The starting design was a 118-residue nanobody (VHH) that sat across a strand and a neighbouring helix of its target, a thioredoxin-like fold domain-containing protein from unclassified Candidatus Gracilibacteria. All structures and binding effects described here were computed, not measured at the bench.

Target sequence: MKVKIYGEGAEAQELLDKVNNSLEDLGLSDFMEVEVTMDEELKNSLSISKTPALIIEEEAIDFRDTIFEGIVPSDEEVKSMFISIIGGGGESSGGCSSGSCGTCSTGCH

Starting design: QVQLQESGGGLVQAGGSLRLSCTTSGFTFNIFYLSWFRQAPGEEREFVGRIIPLFDNTRYADSVKGRFTISRDNAKNTFYLQMNSLKTEDTAVYYCAALEGGILRYYWGQGTQVTVSS

This is the structural model for those sequences.
């Protein structure tokens, strides 16, 4: 999976920093490539009209689209985006498989 | 079991309006990306528009831009396609398709027929 940031300047750098921080926090930095670009082919093929824009590419399912443009979301919104795409919010199974739910109330889901 | 079910299709006169619904159920993870496609007889499926729910971000094909609007009702797990100023060229079977996050798998509805008469 590849993350492309279309744009340049201060806002593109701010978005890049948030993306890199989110991937680091999620332990995804080795699994995702991040690129800042002004490639005209990318702009034209996706009809990008505002900067910065964030694009996700996944060849396995032939997916390539602009997720947002013309904004720099909050750190929490960027992190939520990656969780939505890759993390899959499935149950953290096995944490309380020992059956001690009466004593570990916060970890029993 | 994951289900997408389109409804709201039918016969409408040119210049009229119709609202399609895509009711979703059975997803383990979130719906990251929801699209509408259409297919006329003998033609390939054509992209109509899509929404990215997290950002409420919509995009439309040029052929429908300004006439069609995608929206959602989270309480009903339903996405809508509002179709205004309908033309005979809009006659097709309309499909919704959802990309489930995490596993990045597409799911398709069975489609609903829209027929626009002159």
């Amino acid at each position: 999976m590849k993350v492309k940031i279309y744009g340049e300047g201060a806002e593109a750098q701010e978005l890049l920093d948030k993306v890199n921080n989110s991937l680091e926090d999620l332990g995804l930095s080795d699994f995702m490539e991040v690129e800042v670009t002004m490639d005209e082919e990318l702009k034209n093929s996706l009809s990008i009209s505002k900067t910065p824009a964030l694009i996700i590419e996944e060849e396995a399912i032939d997916f390539r689209d602009t997720i947002f443009e013309g904004i720099v979301p909050s750190d929490e919104e960027v992190k939520s985006m990656f969780i939505s795409i890759i993390g899959g919010g499935g149950e953290s199974s096995g944490g309380c498989s020992s059956g001690s739910c009466g004593t570990c109330s916060t970890g029993c889901h | 079991q994951v289900q997408l079910q389109e409804s709201g299709g039918g016969l409408v006169q040119a210049g009229g309006s119709l609202r399609l619904s895509c009711t979703t159920s059975g997803f383990t993870f979130n719906i990251f990306y929801l699209s509408w496609f259409r297919q006329a007889p003998g033609e390939e499926r054509e992209f109509v528009g899509r929404i990215i729910p997290l950002f409420d971000n919509t995009r439309y094909a040029d052929s429908v831009k300004g006439r069609f609007t995608i929206s959602r009702d989270n309480a009903k797990n339903t996405f809508y396609l509002q179709m205004n100023s309908l033309k005979t060229e809009d006659t097709a079977v309309y499909y919704c398709a959802a990309l489930e996050g995490g596993i990045l798998r597409y799911y398709w509805g069975q489609g609903t027929q829209v027929t626009v008469s002159s």

Residues are numbered sequentially along each chain, not by an antibody scheme. In CDR1, Phe32 lay against target Phe63, Ile67, Ser84 and Ile85, while Tyr33 rested on target Phe63 and hydrogen-bonded to Asp65. In CDR2, Arg50 formed a salt bridge with that aspartate, Asn57 bonded to the strand's backbone, and Ile52, Leu54 and Phe55 together covered target Ile67, Phe68, Ser80 and Met81. CDR3 reached target Ile61, Phe63 and Ile85. Each variant was made from, and compared with, the best design so far, called the baseline.

Y33N/I52L was predicted to be strongly unfavorable for binding. Binder Tyr33 had engaged target Phe63 and Asp65, and binder Ile52 had touched target Ile67. The variant could not be placed reliably. Asparagine can hydrogen-bond but lacks tyrosine's ring and reach, a plausible cost, although the two swaps were not separated.

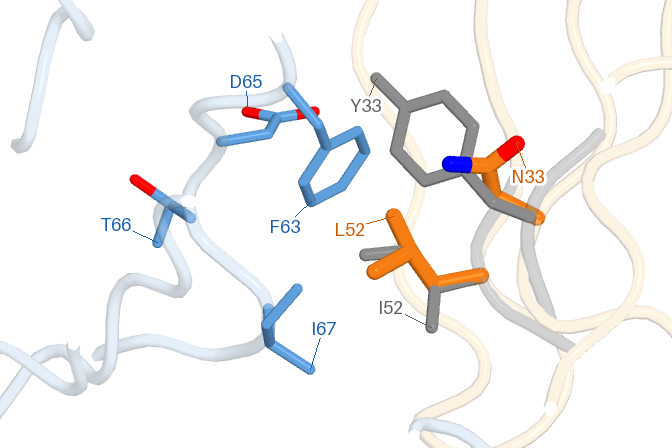
Y33N/I52L laid onto the baseline pose, with old side chains in gray, new ones in orange, and target Phe63, Asp65, Thr66 and Ile67 in blue. Each close-up shows one of several predicted models, with close polar atoms joined by dashes; the text follows the consensus of the predictions, so the two can differ.

F32L/Y106H rendered the binder less sticky toward the target in the model. Binder Phe32 had bridged the target's strand and helix, whereas Tyr106 in CDR3 only grazed target Ile61 and Phe63. No dependable pose emerged. Leucine may have filled the hydrophobic space less fully than the ring, but the histidine could also have contributed.

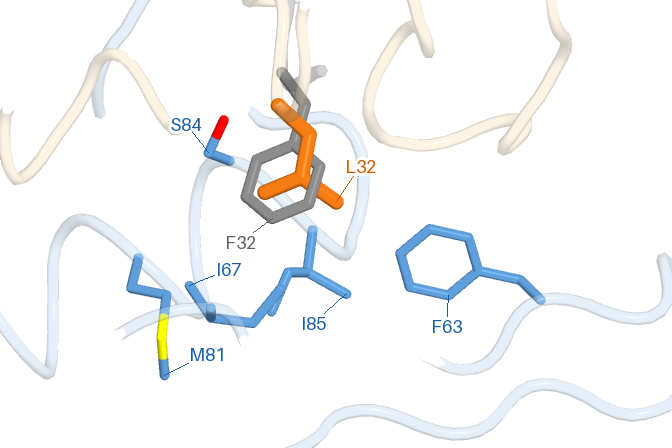
F32L with target Phe63, Ile67, Met81, Ser84 and Ile85.

N57F yielded a much looser predicted binder. The swap removed the amide that had hydrogen-bonded to the backbone of target Ile67. With no trustworthy pose for the variant, there was no evidence that the ring gained anything in return in this setting.

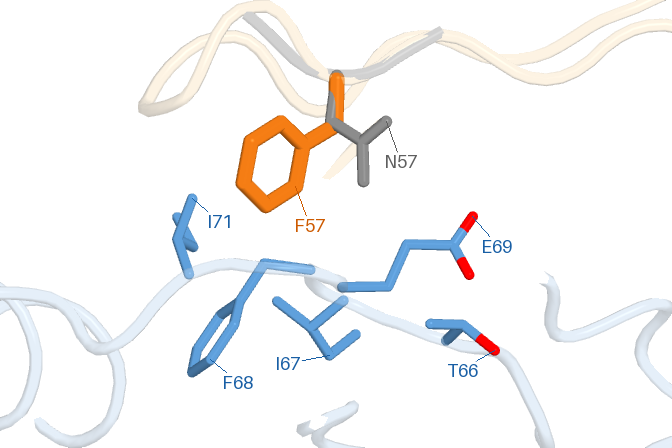
N57F laid onto the baseline pose, beside target Thr66, Ile67, Phe68 and Glu69.

In expected binding, Y33S/Y106L was far inferior to the baseline. Its position on the target was uncertain. Serine keeps a hydroxyl but is probably too short to cover target Phe63 and reach Asp65 as the tyrosine had. The accompanying swap replaced a ring that made only glancing contact.

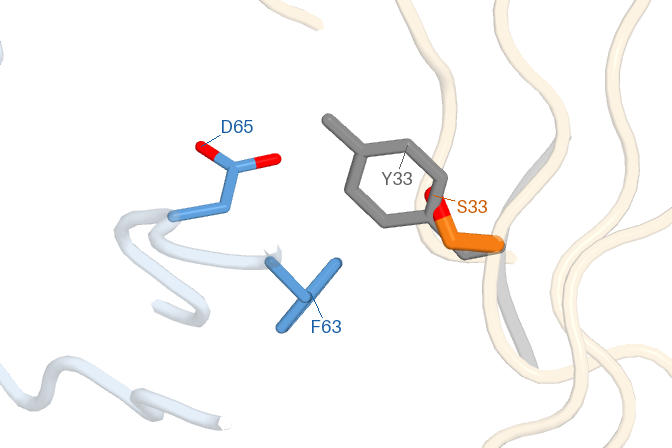
Y33S with target Phe63 and Asp65.

L54M/L99A was computed to be favorable for binding and became the baseline. Binder Met54 lay on Ser80 and Met81 of the target helix, as leucine had, while Ala99 in CDR3 gave up contact with target Ile61 and Phe63. The pose shifted: binder Phe32 reached target Met81, binder Asn57 added a bond to the backbone of target Thr66, and binder Gly101 bonded to target Gly87. Binder Asn30 left target Ser84, and binder Gly102 lost its bond to target Ile85. A flexible methionine and a smaller CDR3 residue may have let the binder reseat, though neither swap could be credited alone.

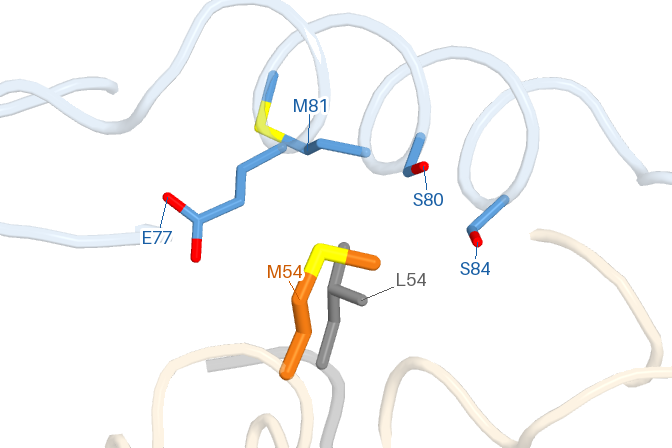
L54M with target Glu77, Ser80, Met81 and Ser84.

F55V/G101Q left the modelled binder far less sticky. Binder Phe55 had spanned target Ile67, Phe68, Pro73 and Met81, a hydrophobic patch probably too broad for valine. Glutamine may also have disfavored the CDR3 backbone shape that bonded to target Gly87. No reliable pose was available to check either idea.

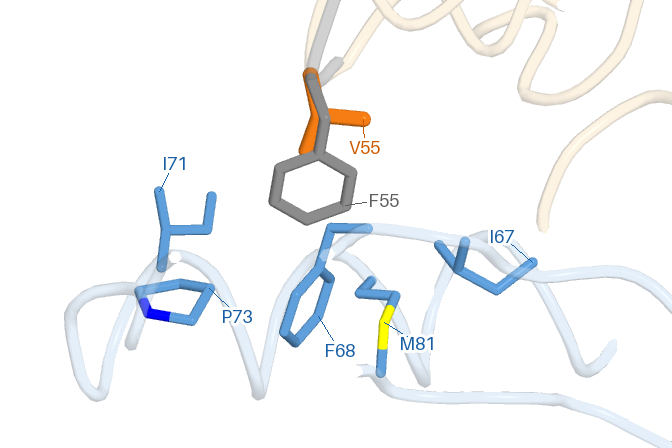
F55V laid onto the baseline pose, near target Ile67, Phe68, Pro73 and Met81.

F32I/Y33I was predicted to give a much looser binder. The two CDR1 rings had covered a surface running from target Phe63 and Asp65 to Met81 and Ile85, and the variant found no convincing placement. Isoleucine is hydrophobic but branched and has no hydroxyl, suggesting that greasiness alone could not replace this aromatic pair.

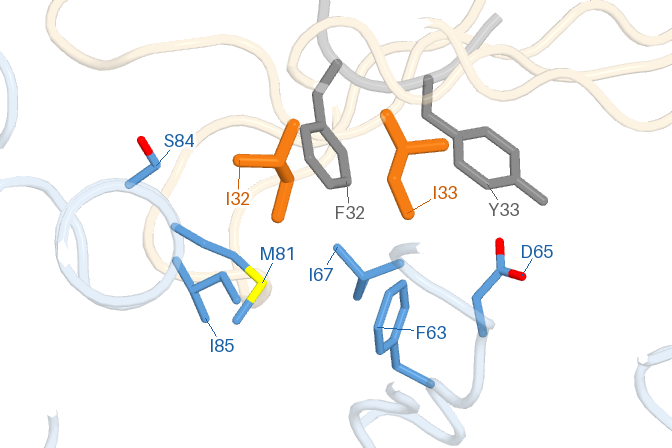
F32I/Y33I with target Phe63, Asp65, Ile67, Met81, Ser84 and Ile85.

M54L/Y106L fell far below the baseline in computed binding. It restored the original leucine where methionine had met target Ser80 and Met81, and removed a tyrosine that brushed target Phe63. The new pose was unresolved. Methionine may have mattered once binder Ala99 was present, but the second swap prevented a firm conclusion.

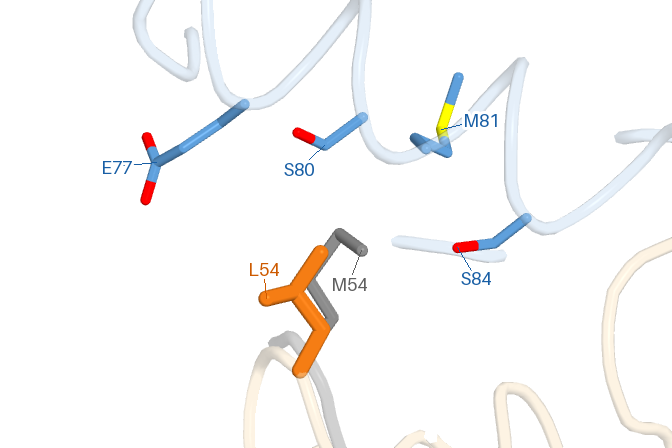
M54L laid onto the baseline pose, facing target Glu77, Ser80, Met81 and Ser84.

For G102E, the binding prediction was unfavorable. The backbone hydrogen bond at this CDR3 position moved from target Ser84 to Ile86, and that of binder Gly101 moved from target Gly87 to Ser84. In the shifted pose, binder Ile103 left target Phe63, while binder Leu104 gained target Phe63 and Ile85. Glycine's flexibility may have allowed a better alignment of the loop.

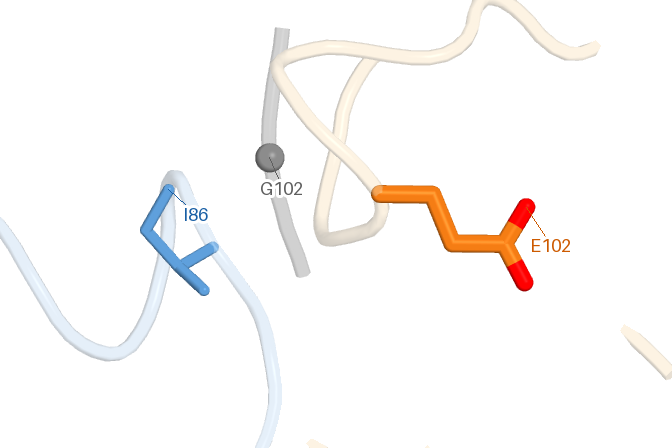
G102E near target Ile86, with the old binder laid onto the new pose.

Y33S/Y106L, repeated on the current baseline, again made the binder much less sticky in the model. Binder Tyr33 had still been holding target Phe63 and Asp65, and once more the variant could not be positioned with confidence. The earlier reseating had apparently not made this pair of tyrosines dispensable.

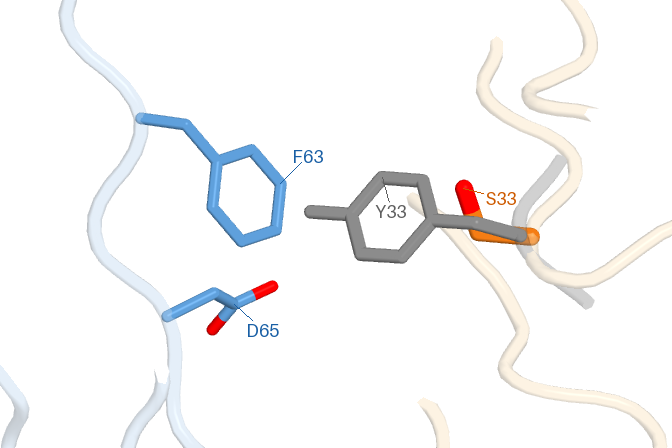
Y33S laid onto the baseline pose, beside target Phe63 and Asp65.

N57F/T58P yielded a tighter predicted binder and was carried forward. Binder Phe57 traded asparagine's hydrogen bonds for packing along the target strand from Thr66 to Glu69. Binder Arg59 gained a salt bridge to target Glu69 and a bond to the backbone of target Ser47, while binder Gly101 released target Gly87. Like the threonine before it, binder Pro58 made no lasting contact, but it may have stiffened CDR2 in a shape that presented the ring well. Since N57F alone had fared badly in the starting design, its value seemed to depend on the proline, the earlier L54M/L99A swaps, or both.

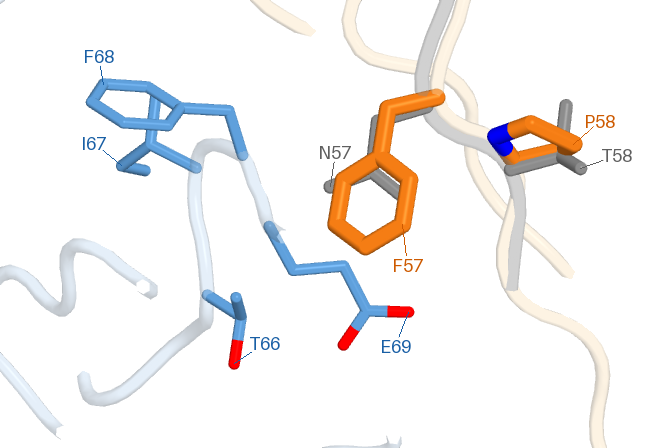
N57F/T58P along target Thr66, Ile67, Phe68 and Glu69, with the old binder laid onto the new pose.

In expected binding, R105Y was on par with the baseline, and it was not kept. As the pose shifted, this CDR3 position exchanged a hydrogen bond to the backbone of target Gly90 for contact with Gly95, and binder Tyr106 left target Thr106. These partners all lay in the target's glycine-rich tail, whose likely flexibility may have made the exchange unimportant.

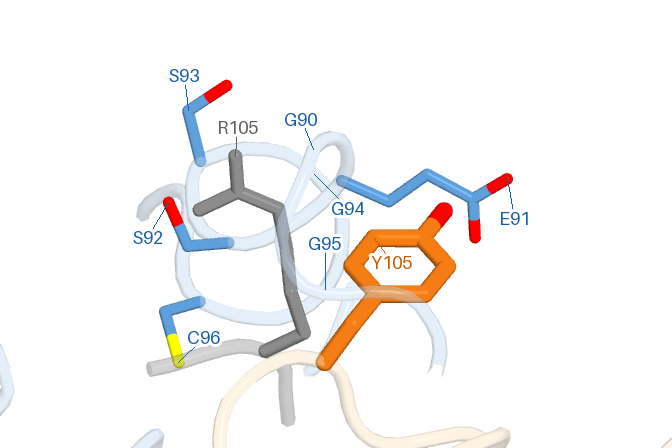
R105Y beside the target stretch from Gly90 to Cys96.

F57S/Y107L was modelled as highly unfavorable for binding. Binder Ser57 only skimmed target Ile67, where the ring had lain along the strand, and Leu107 in CDR3 lost tyrosine's contact with target Gly95. The binder moved, gaining target Glu58 through its Leu104 but losing a backbone bond to target Ser84 and contact with Thr106. The uncovered strand was the likeliest cost, although it was not isolated.

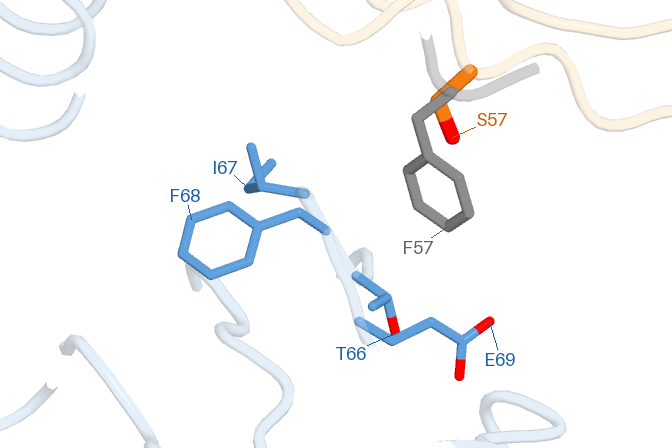
F57S with target Thr66, Ile67, Phe68 and Glu69.

Y106L alone was predicted to make the binder less sticky. The tyrosine had rested on target Thr106, whereas leucine found no steady partner and the pose shifted. This suggested that the swap could have contributed to the earlier losses that included it, even though the ring had then looked peripheral.

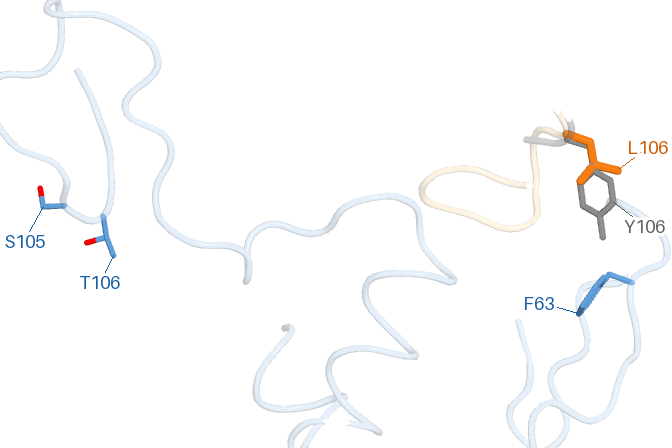
Y106L with target Phe63, Ser105 and Thr106.

Y33N/I103Y produced a far looser binder in the computation. Binder Asn33 kept the hydrogen bond to target Asp65, and Tyr103 in CDR3 kept the backbone bond to target Ile85, but both positions lost their packing, including that against target Phe63. In the altered pose, binder Phe32 moved from target Ser84 to Phe63, and binder Arg59 let go of target Ser47 and Glu69. Hydrogen bonds at the swapped positions seemed insufficient without the packing around them.

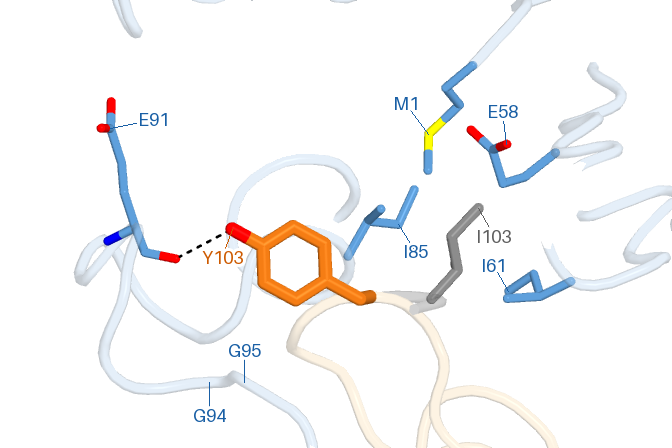
I103Y with target Met1, Glu58, Ile61 and Ile85.

I52W/R59G made the binder greatly inferior to the baseline in predicted affinity. Binder Trp52 reached beyond target Ile67 to Phe63 and Asp65, hydrogen-bonding to that aspartate and the backbone of target Thr66. However, the pose shifted, binder Tyr33 lost target Asp65, and binder Phe32 lost target Ile67, so the bulky indole may have displaced its neighbours. Glycine also erased the arginine's links to target Leu46, Ser47 and Glu69.

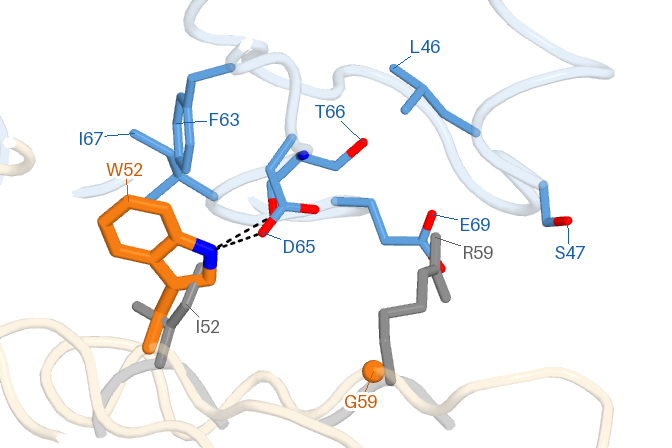
I52W/R59G with target Leu46, Ser47, Phe63, Asp65, Thr66, Ile67 and Glu69.

L104Y was favorable for predicted binding and became the baseline. Leucine at this CDR3 position had touched only target Ile61. With a shift in pose, tyrosine kept that contact and extended to target Met1 and Glu58. The larger ring with its polar tip probably suited this partly hydrophobic, partly charged surface.

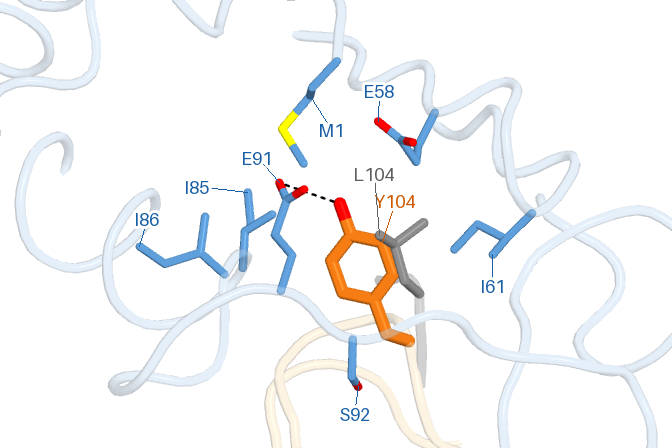
L104Y with target Met1, Glu58, Ile61 and Ile85.

The best design overall carried L54M/N57F/T58P/L99A/L104Y. It was predicted to bind far better than the start, with a confidently modelled interface.

Final design: QVQLQESGGGLVQAGGSLRLSCTTSGFTFNIFYLSWFRQAPGEEREFVGRIIPMFDFPRYADSVKGRFTISRDNAKNTFYLQMNSLKTEDTAVYYCAAAEGGIYRYYWGQGTQVTVSS

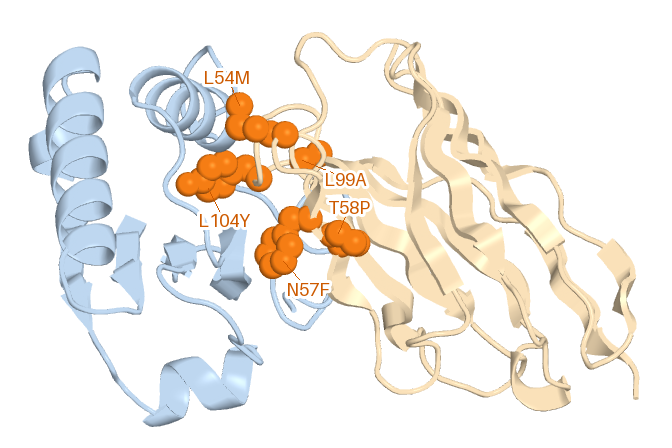
The final complex, with the target in pale blue, the binder in pale orange, and side chains that differ from the start as orange spheres.

Taken together, the predictions favored a binder that covered the target's Phe63 to Glu69 strand and the adjacent helix with aromatic and hydrophobic side chains. The binder's Phe32 and Phe55 bridged the two, compact Ile52 sat on the strand, and flexible Met54 met the helix. Binder Tyr33 supplied both a ring for target Phe63 and a hydroxyl for Asp65, while binder Arg50 and Arg59 paired with target Asp65 and Glu69. Binder Phe57 extended the coverage, but was favored only in the company of Pro58, Met54 and Ala99. In CDR3, the models preferred Gly102, Ile103 against target Ile61, Phe63 and Ile85, and tyrosines at 104 and 106, with L104Y the only gain traced to a single swap. They disfavored variants that stripped the binder's rings at 32, 33, 55 or 106, put glutamate at 102, or combined a bulky residue at 52 with the loss of Arg59.